Mutating an antibody Fv against a transcriptional regulator

The target was a transcriptional regulator, or possibly one domain of it, with this sequence: MTLTDASRHPFSDHPHAPASTCSAEHPESTVIRDVLSRLGDKWSLLVIGLLHDRSLRFTELQRRIDGISHRMLTQTLRSLERDGLVSRTSYPEIPPRVEYAATPLGRSLAEPVLGLVGWAAEHHAEIDAAREAYDGA

The binder was an antibody Fv that began as: VH: QVQLVQSGSELKKPGASVKVSCKASGYNLNNVLIHWVRQAPGQGLEWMGWILWGPEITTYADDFKGRFVFSLDTSVSTAYLQISSLKAEDTAVYYCARVDDKTKQFAYWGQGTLVTVSS VL: DIVMTQSPLSLPVTPGEPASISCKSSQSPPSDELANYLFAWYLQKPGQSPQLLIYWASNRASGVPDRFSGSGSGTDFTLKISRVEAEDVGVYYCKQQLFRVAFGQGTKLEIK

The two are predicted to dock like this:
């Protein structure tokens, strides 16, 4: 059984650096993981895809993203704004008009995001079929 | 069956706008891409970009960023291509198309809409 | 962006004779482990919308006669018509897709 336990070697023998110390070892790997973890949710990618070429109000974003709650969209926009990928602009109207748009940094992310969105739209049936086969086994 | 039916030909002057429609019949269109393809007279096919049915996420080929705008009206199952500030070089047939899931290719095309721009 | 270069651009053919159209891509199309390339051929007959002939580089679309065949790998792809008929007149386009769609410039097949 020792060889079966060797399956733990790739991960258990490579201790994760404590979060407090990982900043000193490999800055590139920490940055990549941080970016991917923050952008790896579906709401962030859809919002980037919607905003890369236009400004939209909150209600317009919510309408266009089926299944997103007000709370989830609020959290997503806040996170993207914090990352410098989305900007929020308030126009002095009554009531104030608030719009969201991609920053230059956010727009630089658009091509890989649009590639992923387009792939998902055109290949989801293959994924659905694979899931059905798996679940029926 | 999947059908794409486009609006009729248009004759416009330079500087005007045009809005081409592409009505998709039948099925639930959520998460389907509608592609737009241009063909100038005597020229080949040029891919213009796509719009995602539902959230209306868009992509434009580089030559079509700016004056070309894709949109949807889901209440009538219709995609639109709007071209503003028309130029003579915008004279072309404009097609909508969508991918067939089995072939992963444009198996469904609209009949095309001729837009003519002349003074 | 991906550039698709077809040759010849004009192809006059005597009925009953074979025809061959080449398409060279600036980048290899996506493929699976079995070399099934995401690559297609279309025919646009006079006055009509384009119609799909070949997908995955070598598979005939539904209703396409077996005189049409596709082949190729990497960046070089070929459409062959074993015996040209009058109904085959039109413009043939190659197409591939990576993130964006690219068409070849077209090959006009005519009966001479």
């Amino acid at each position: 059984m020792t060889l079966t336990d060797a399956s733990r070697h790739p991960f258990s023998d490579h201790p994760h650096a404590p979060a407090s110390t990982c900043s000193a070892e490999h800055p590139e790997s920490t940055v990549i993981r941080d970016v991917l973890s923050r952008l790896g949710d579906k709401w962030s990618l859809l919002v980037i895809g919607l905003l890369h070429d236009r400004s939209l109000r909150f209600t317009e974003l919510q309408r266009r993203i089926d299944g997103i709650s007000h709370r989830m969209l609020t959290q997503t926009l806040r996170s993207l704004e914090r990352d410098g990928l989305v900007s929020r602009t308030s126009y002095p109207e009554i009531p104030p008009r608030v719009e969201y748009a991609a920053t230059p940094l956010g727009r630089s992310l658009a091509e890989p995001v649009l590639g992923l969105v387009g792939w998902a739209a055109e290949h989801h049936a293959e994924i659905d079929a694979a899931r059905e086969a798996y679940d029926g086994a | 069956q999947v059908q794409l039916v486009q609006s009729g030909s248009e004759l416009k002057k330079p500087g005007a706008s045009v809005k081409v429609s592409c009505k998709a019949s039948g099925y639930n269109l959520n998460n389907v891409l509608i592609h737009w393809v241009r063909q100038a007279p005597g020229q080949g096919l040029e891919w213009m970009g796509w719009i995602l049915w539902g959230p209306e996420i868009t992509t434009y080929a580089d030559d079509f960023k700016g004056r070309f705008v894709f949109s949807l009206d889901t209440s009538v199952s219709t995609a639109y291509l709007q071209i503003s500030s028309l130029k003579a070089e915008d004279t072309a047939v404009y097609y909508c198309a969508r991918v067939d899931d089995k072939t992963k290719q444009f198996a469904y095309w609209g009949q095309g809409t001729l837009v003519t721009v002349s003074s | 962006d991906i550039v698709m270069t077809q040759s010849p651009l004009s192809l006059p053919v005597t009925p009953g004779e074979p025809a061959s159209i080449s398409c060279k891509s600036s980048q290899s199309p996506p493929s699976d482990e079995l070399a099934n390339y995401l690559f297609a051929w279309y025919l646009q007959k006079p006055g009509q919308s384009p119609q799909l002939l070949i997908y995955w580089a070598s598979n005939r679309a539904s209703g396409v006669p077996d005189r049409f065949s596709g082949s190729g790998s990497g960046t070089d792809f070929t459409l062959k018509i074993s015996r040209v008929e009058a109904e085959d007149v039109g413009v043939y386009y190659c197409k591939q897709q990576l993130f964006r769609v690219a068409f070849g410039q077209g090959t006009k097949l005519e009966i001479k």

Numbering is sequential along each chain and follows no antibody scheme. Binder residues are marked VH or VL, and unmarked residues belong to the target.

The site was mostly helical. L46, L50, L114, V117 and A121 formed a nonpolar surface with G49, G115 and G118, while the polar residues included H52, the loop pair D53 and R54, and R64, E111, E122 and E126. In the starting model, CDR-H2 met much of the nonpolar surface and the loop, and CDR-H3 reached E122 and E126. Nothing was measured in a laboratory: every structure was predicted, and every effect was judged from the computed interface.

1. The first mutation, VH N31Y, replaced a CDR-H1 asparagine that only grazed A121. The design ranked about level with the starting sequence, which remained the baseline. Tyrosine brushed D66 and A121 without settling against either, so the larger side chain probably buried little additional surface.

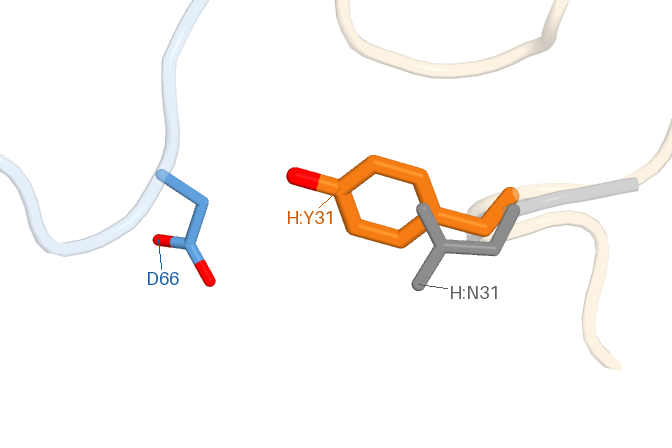
VH N31Y is shown near target D66, with the old side chain in gray, the new one in orange and the target in blue. Dashes in these pictures mark polar contacts in a single prediction; the discussion ignores those that don't recur across predictions.

2. VL L98K changed a CDR-L3 leucine that had no lasting contact with the target. Predicted affinity was higher, and the mutation entered the baseline. Lysine found no steady partner either, and the hydrogen bond from VH H35 to E122 disappeared, so the contacts did not explain the gain.

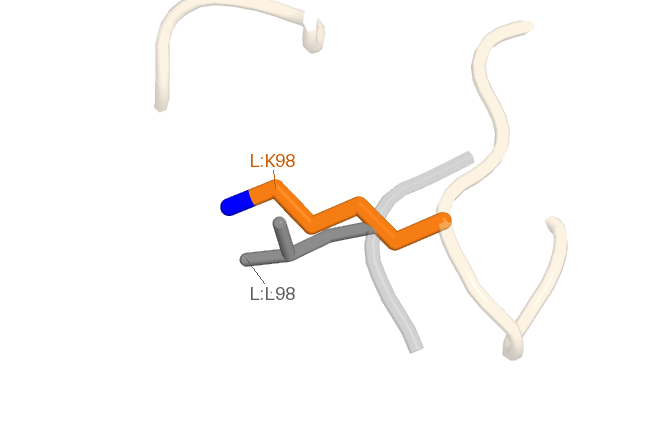
VL L98K is shown with no target residue near enough to draw.

3. VH L52G removed a CDR-H2 side chain that lightly touched V117 and A121. Computed binding went down sharply, and leucine was kept. The variant could not be placed reliably on the target. Leucine may have supported the shape of the loop, which a flexible glycine would do poorly.

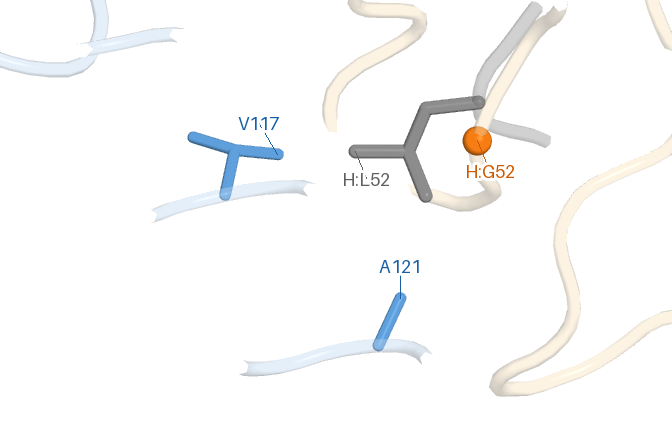
VH L52G is shown with target V117 and A121.

4. In the same loop, VH P55I replaced a proline in marginal contact with L50 and R64. This design came out ahead in the prediction and became the baseline. Isoleucine rested against L46 and L50, while VL Y37 gained contact with H123 and VL F99 with L114. A branched hydrocarbon plausibly covered the two leucines better than the compact proline ring had, although freeing the backbone may also have helped.

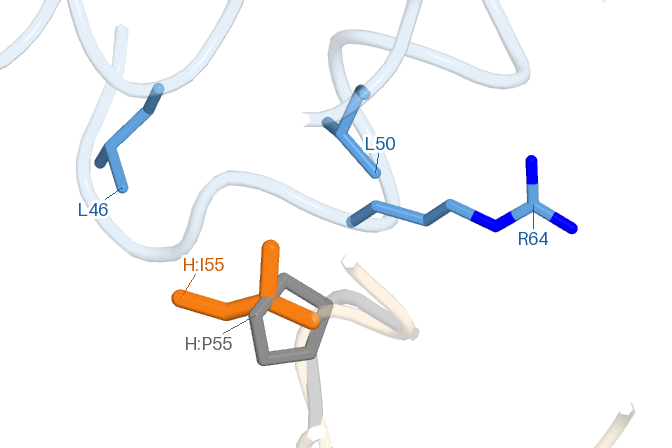
VH P55I is shown beside target L46, L50 and R64.

5. VH D101E lengthened an acidic CDR-H3 residue that made no consistent target contact. Predicted affinity was essentially unchanged, and the baseline stood. Glutamate just reached A125, whose methyl group offered no partner for its charge.

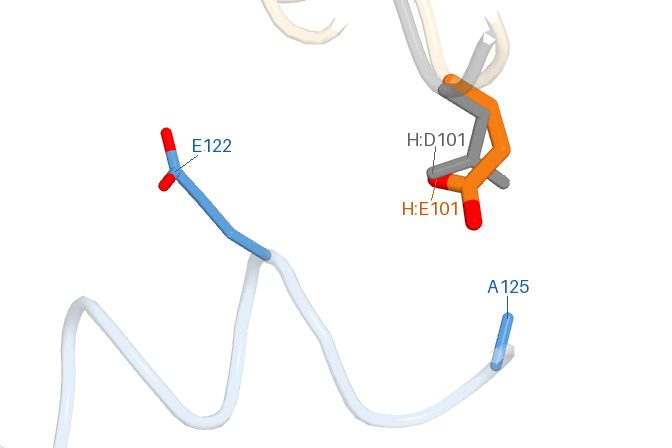
VH D101E is shown near target E122 and A125.

6. This round combined VH I55M with VL F99V. The isoleucine had lain against L46 and L50, and the phenylalanine against E111, L114 and G115. The pair ranked about the same as the baseline and was not adopted. Methionine retained L46 and valine retained G115, while VH I57 lost its contact with L46. The thinner contacts did not account for the level result, though both replacements preserved nonpolar character, which may have been enough.

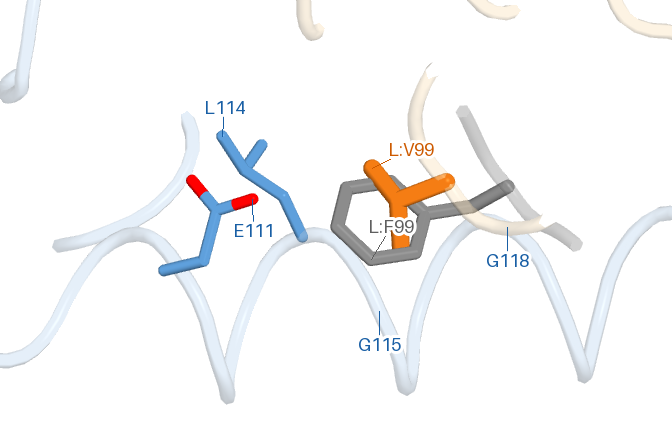
VL F99V is shown with target E111, L114, G115 and G118.

7. VH L33Y put an aromatic ring in place of a CDR-H1 leucine that sat against A121. The mutation was computed to be strongly unfavorable and was dropped. Tyrosine only skimmed L114, V117 and G118, and the Fv shifted on the target. VH W50 traded V117 and G118 for L114, VH N31 settled against A121, VH I55 left L50, and VH E56 approached the similarly charged E60. The ring was probably too bulky to fit so near the helix without displacing its neighbors.

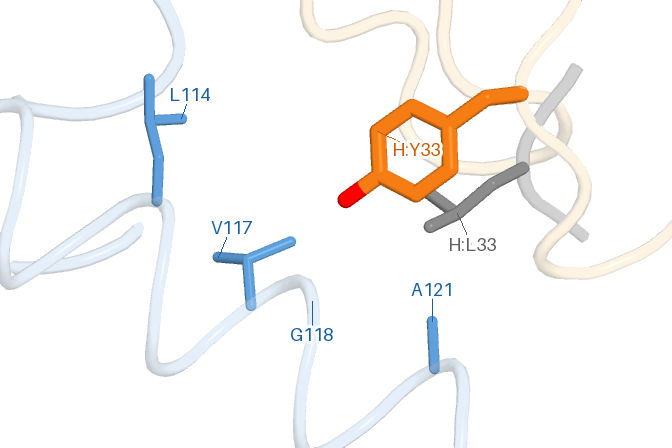
VH L33Y is shown with target L114, V117, G118 and A121.

8. VH E56R was paired with VL F99Y. The glutamate had formed a salt bridge with R64 and a backbone hydrogen bond to R54, and the phenylalanine had covered E111, L114 and G115. Predicted affinity was lower, so neither mutation was kept. Arginine lost both of those polar links and lay near the positive R63, while tyrosine held L114 and G115 but not E111. Reversing a charge beside the target's arginines was a plausible cause, but the two mutations were not tested separately.

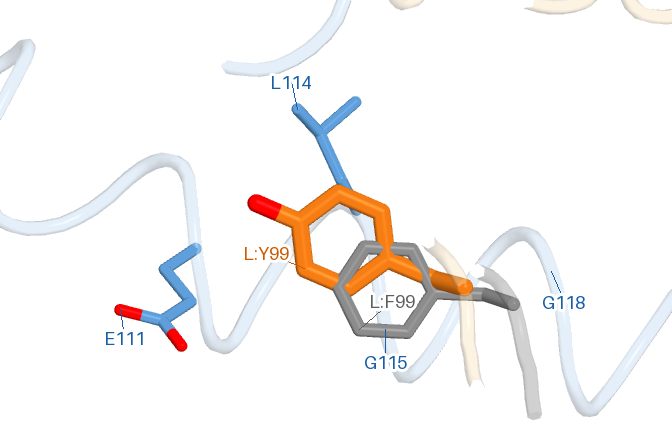
VL F99Y is shown beside target E111, L114, G115 and G118.

9. VH I55Q exchanged the isoleucine lying on L46 and L50 for a polar amide. The design ranked far worse, and isoleucine stayed. Glutamine made only glancing contact with L46, L50 and R64, and new packing between VH E56 and R64 did not compensate. Together with the proline and methionine variants, this suggested that the position needed a nonpolar side chain able to reach the leucine patch.

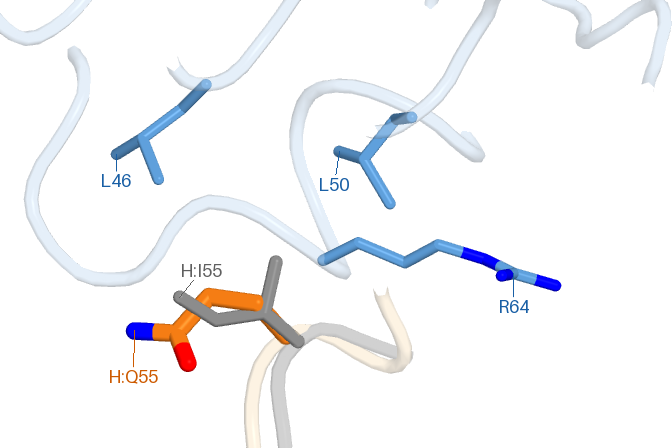
VH I55Q is shown with target L46, L50 and R64.

10. VH I57Y and VH T59P were introduced together. The isoleucine had nestled among L46, G49, L50 and V117, and the threonine had leaned on L114. The variant came out far behind in the prediction and was set aside. No dependable binding geometry emerged. Tyrosine might have overfilled the space over G49, or proline might have distorted the backbone, but neither could be singled out.

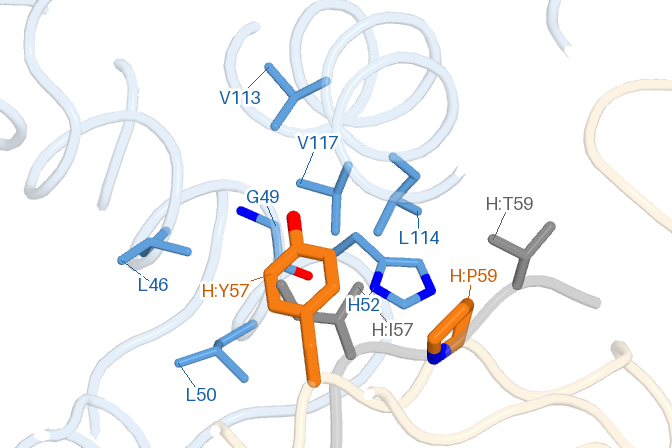
VH I57Y and VH T59P are shown amid target L46, G49, L50, H52, V113, L114 and V117.

11. VH L52Y enlarged the leucine that grazed V117 and A121. Computed binding went down, leaving the baseline in place. Tyrosine did pack against both residues, and VH E56 gained a salt bridge with R54, but VH I57 lost L46 and VL Y37 lost H123. Closer contact here apparently disturbed the fit elsewhere. Since glycine had also fared poorly, an intermediate size seemed to suit this position.

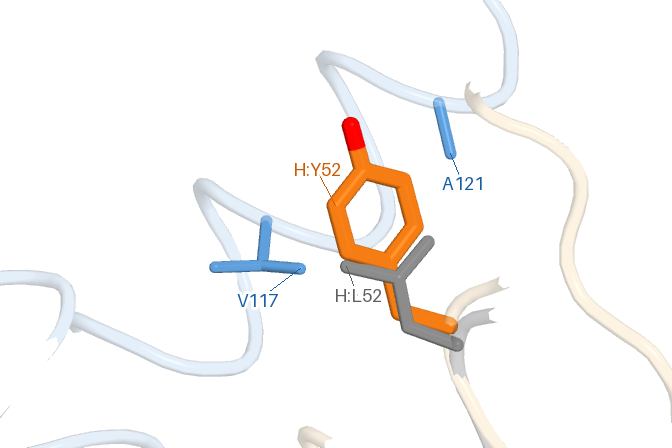
VH L52Y is shown next to target V117 and A121.

12. VH N31Y returned alongside VH T59M. The asparagine now brushed A121 and H124, and the threonine rested on L114. The combination was computed to be favorable, and both mutations joined the baseline. Tyrosine kept the same faint contacts, while methionine lay against L114. VH W50 also gained contact with L114, and VL Y37 lost H123. Better burial of L114 by a longer nonpolar side chain was a reasonable inference, given the neutral result of round 1. However, that round used an earlier baseline, and VH T59M was never tried alone.

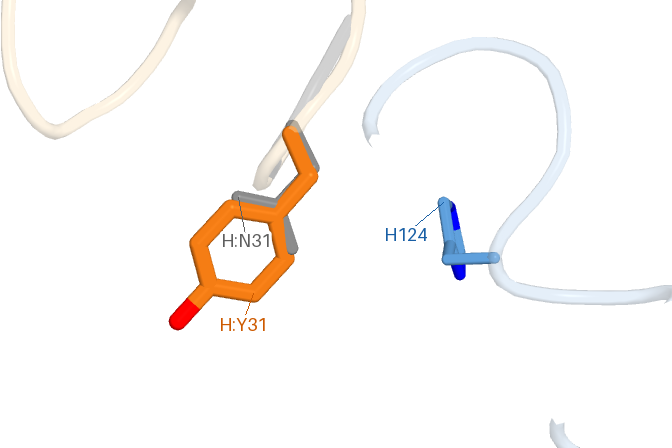
VH N31Y is shown near target H124.

13. VH I57V trimmed one carbon from the isoleucine that contacted L46, G49, L50 and V117. Predicted affinity was much lower, and the mutation was discarded. Valine kept G49, L50 and V117 but no longer reached L46, and VH I55 lost L46 as well. Uncovering that leucine probably explained why so conservative a change cost so much.

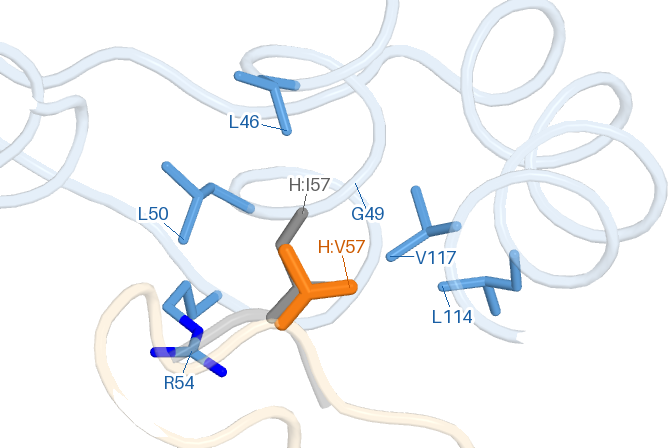
VH I57V is shown among target L46, G49, L50, R54, L114 and V117.

14. VH L52S and VH I55E replaced the leucine bordering V117 and A121 and the isoleucine covering L46 and L50. The design ranked far worse than the baseline, which was retained. Serine made no stable contact, and glutamate merely brushed L46, L50 and R64 without forming a salt bridge. VH I57 lost L46, although VH Y31 settled against H124. The loss of nonpolar bulk was the likely reason, in keeping with rounds 3 and 9, but each mutation's share was unknown.

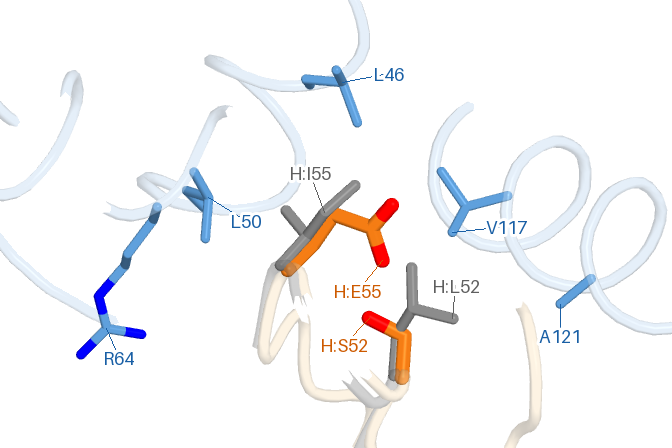
VH L52S and VH I55E are shown with target L46, L50, R64, V117 and A121.

The best design came from round 12 and carried VH N31Y, VH P55I, VH T59M and VL L98K. It ranked far better than the start, with moderate confidence in its predicted interface. Its sequence was: VH: QVQLVQSGSELKKPGASVKVSCKASGYNLNYVLIHWVRQAPGQGLEWMGWILWGIEITMYADDFKGRFVFSLDTSVSTAYLQISSLKAEDTAVYYCARVDDKTKQFAYWGQGTLVTVSS VL: DIVMTQSPLSLPVTPGEPASISCKSSQSPPSDELANYLFAWYLQKPGQSPQLLIYWASNRASGVPDRFSGSGSGTDFTLKISRVEAEDVGVYYCKQQKFRVAFGQGTKLEIK

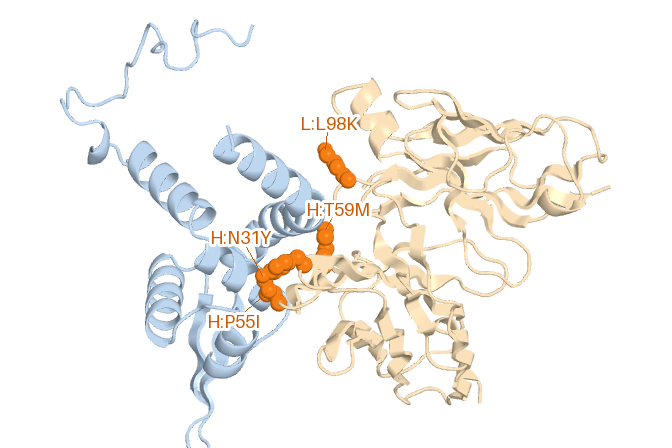
The final complex is shown with the target in pale blue, the binder in pale orange and the mutated side chains as orange spheres.

The predictions favored an interface carried by CDR-H2, with closely fitted nonpolar side chains over the target's leucines. Isoleucine at VH 57 spanned L46, G49, L50 and V117, and isoleucine at VH 55 added cover on L46 and L50, with methionine tolerated there in one paired change. VH W50 and VH M59 shared L114, and leucine was the best residue tried at both VH 33 and VH 52. VL F99 lay over E111 and G115, and lysine was preferred at VL 98 for no evident structural reason.

Polar contacts complemented this core in the model. VH E56 paired with R64, VH K104 with E126 and VL R100 with E111, while VH T58 hydrogen-bonded to H52, D53 and R54. Of these binder residues, only VH E56 was mutated.

The predictions argued against shortening VH I57, placing a polar side chain at VH 55, removing the side chain at VH 52, or putting tyrosine at VH 33 or VH 52. Paired mutations gave less certain warnings against a positive charge at VH 56 and against tyrosine at VH 57 with proline at VH 59. Above all, they favored keeping L46 and L50 covered by aliphatic side chains long enough to reach them.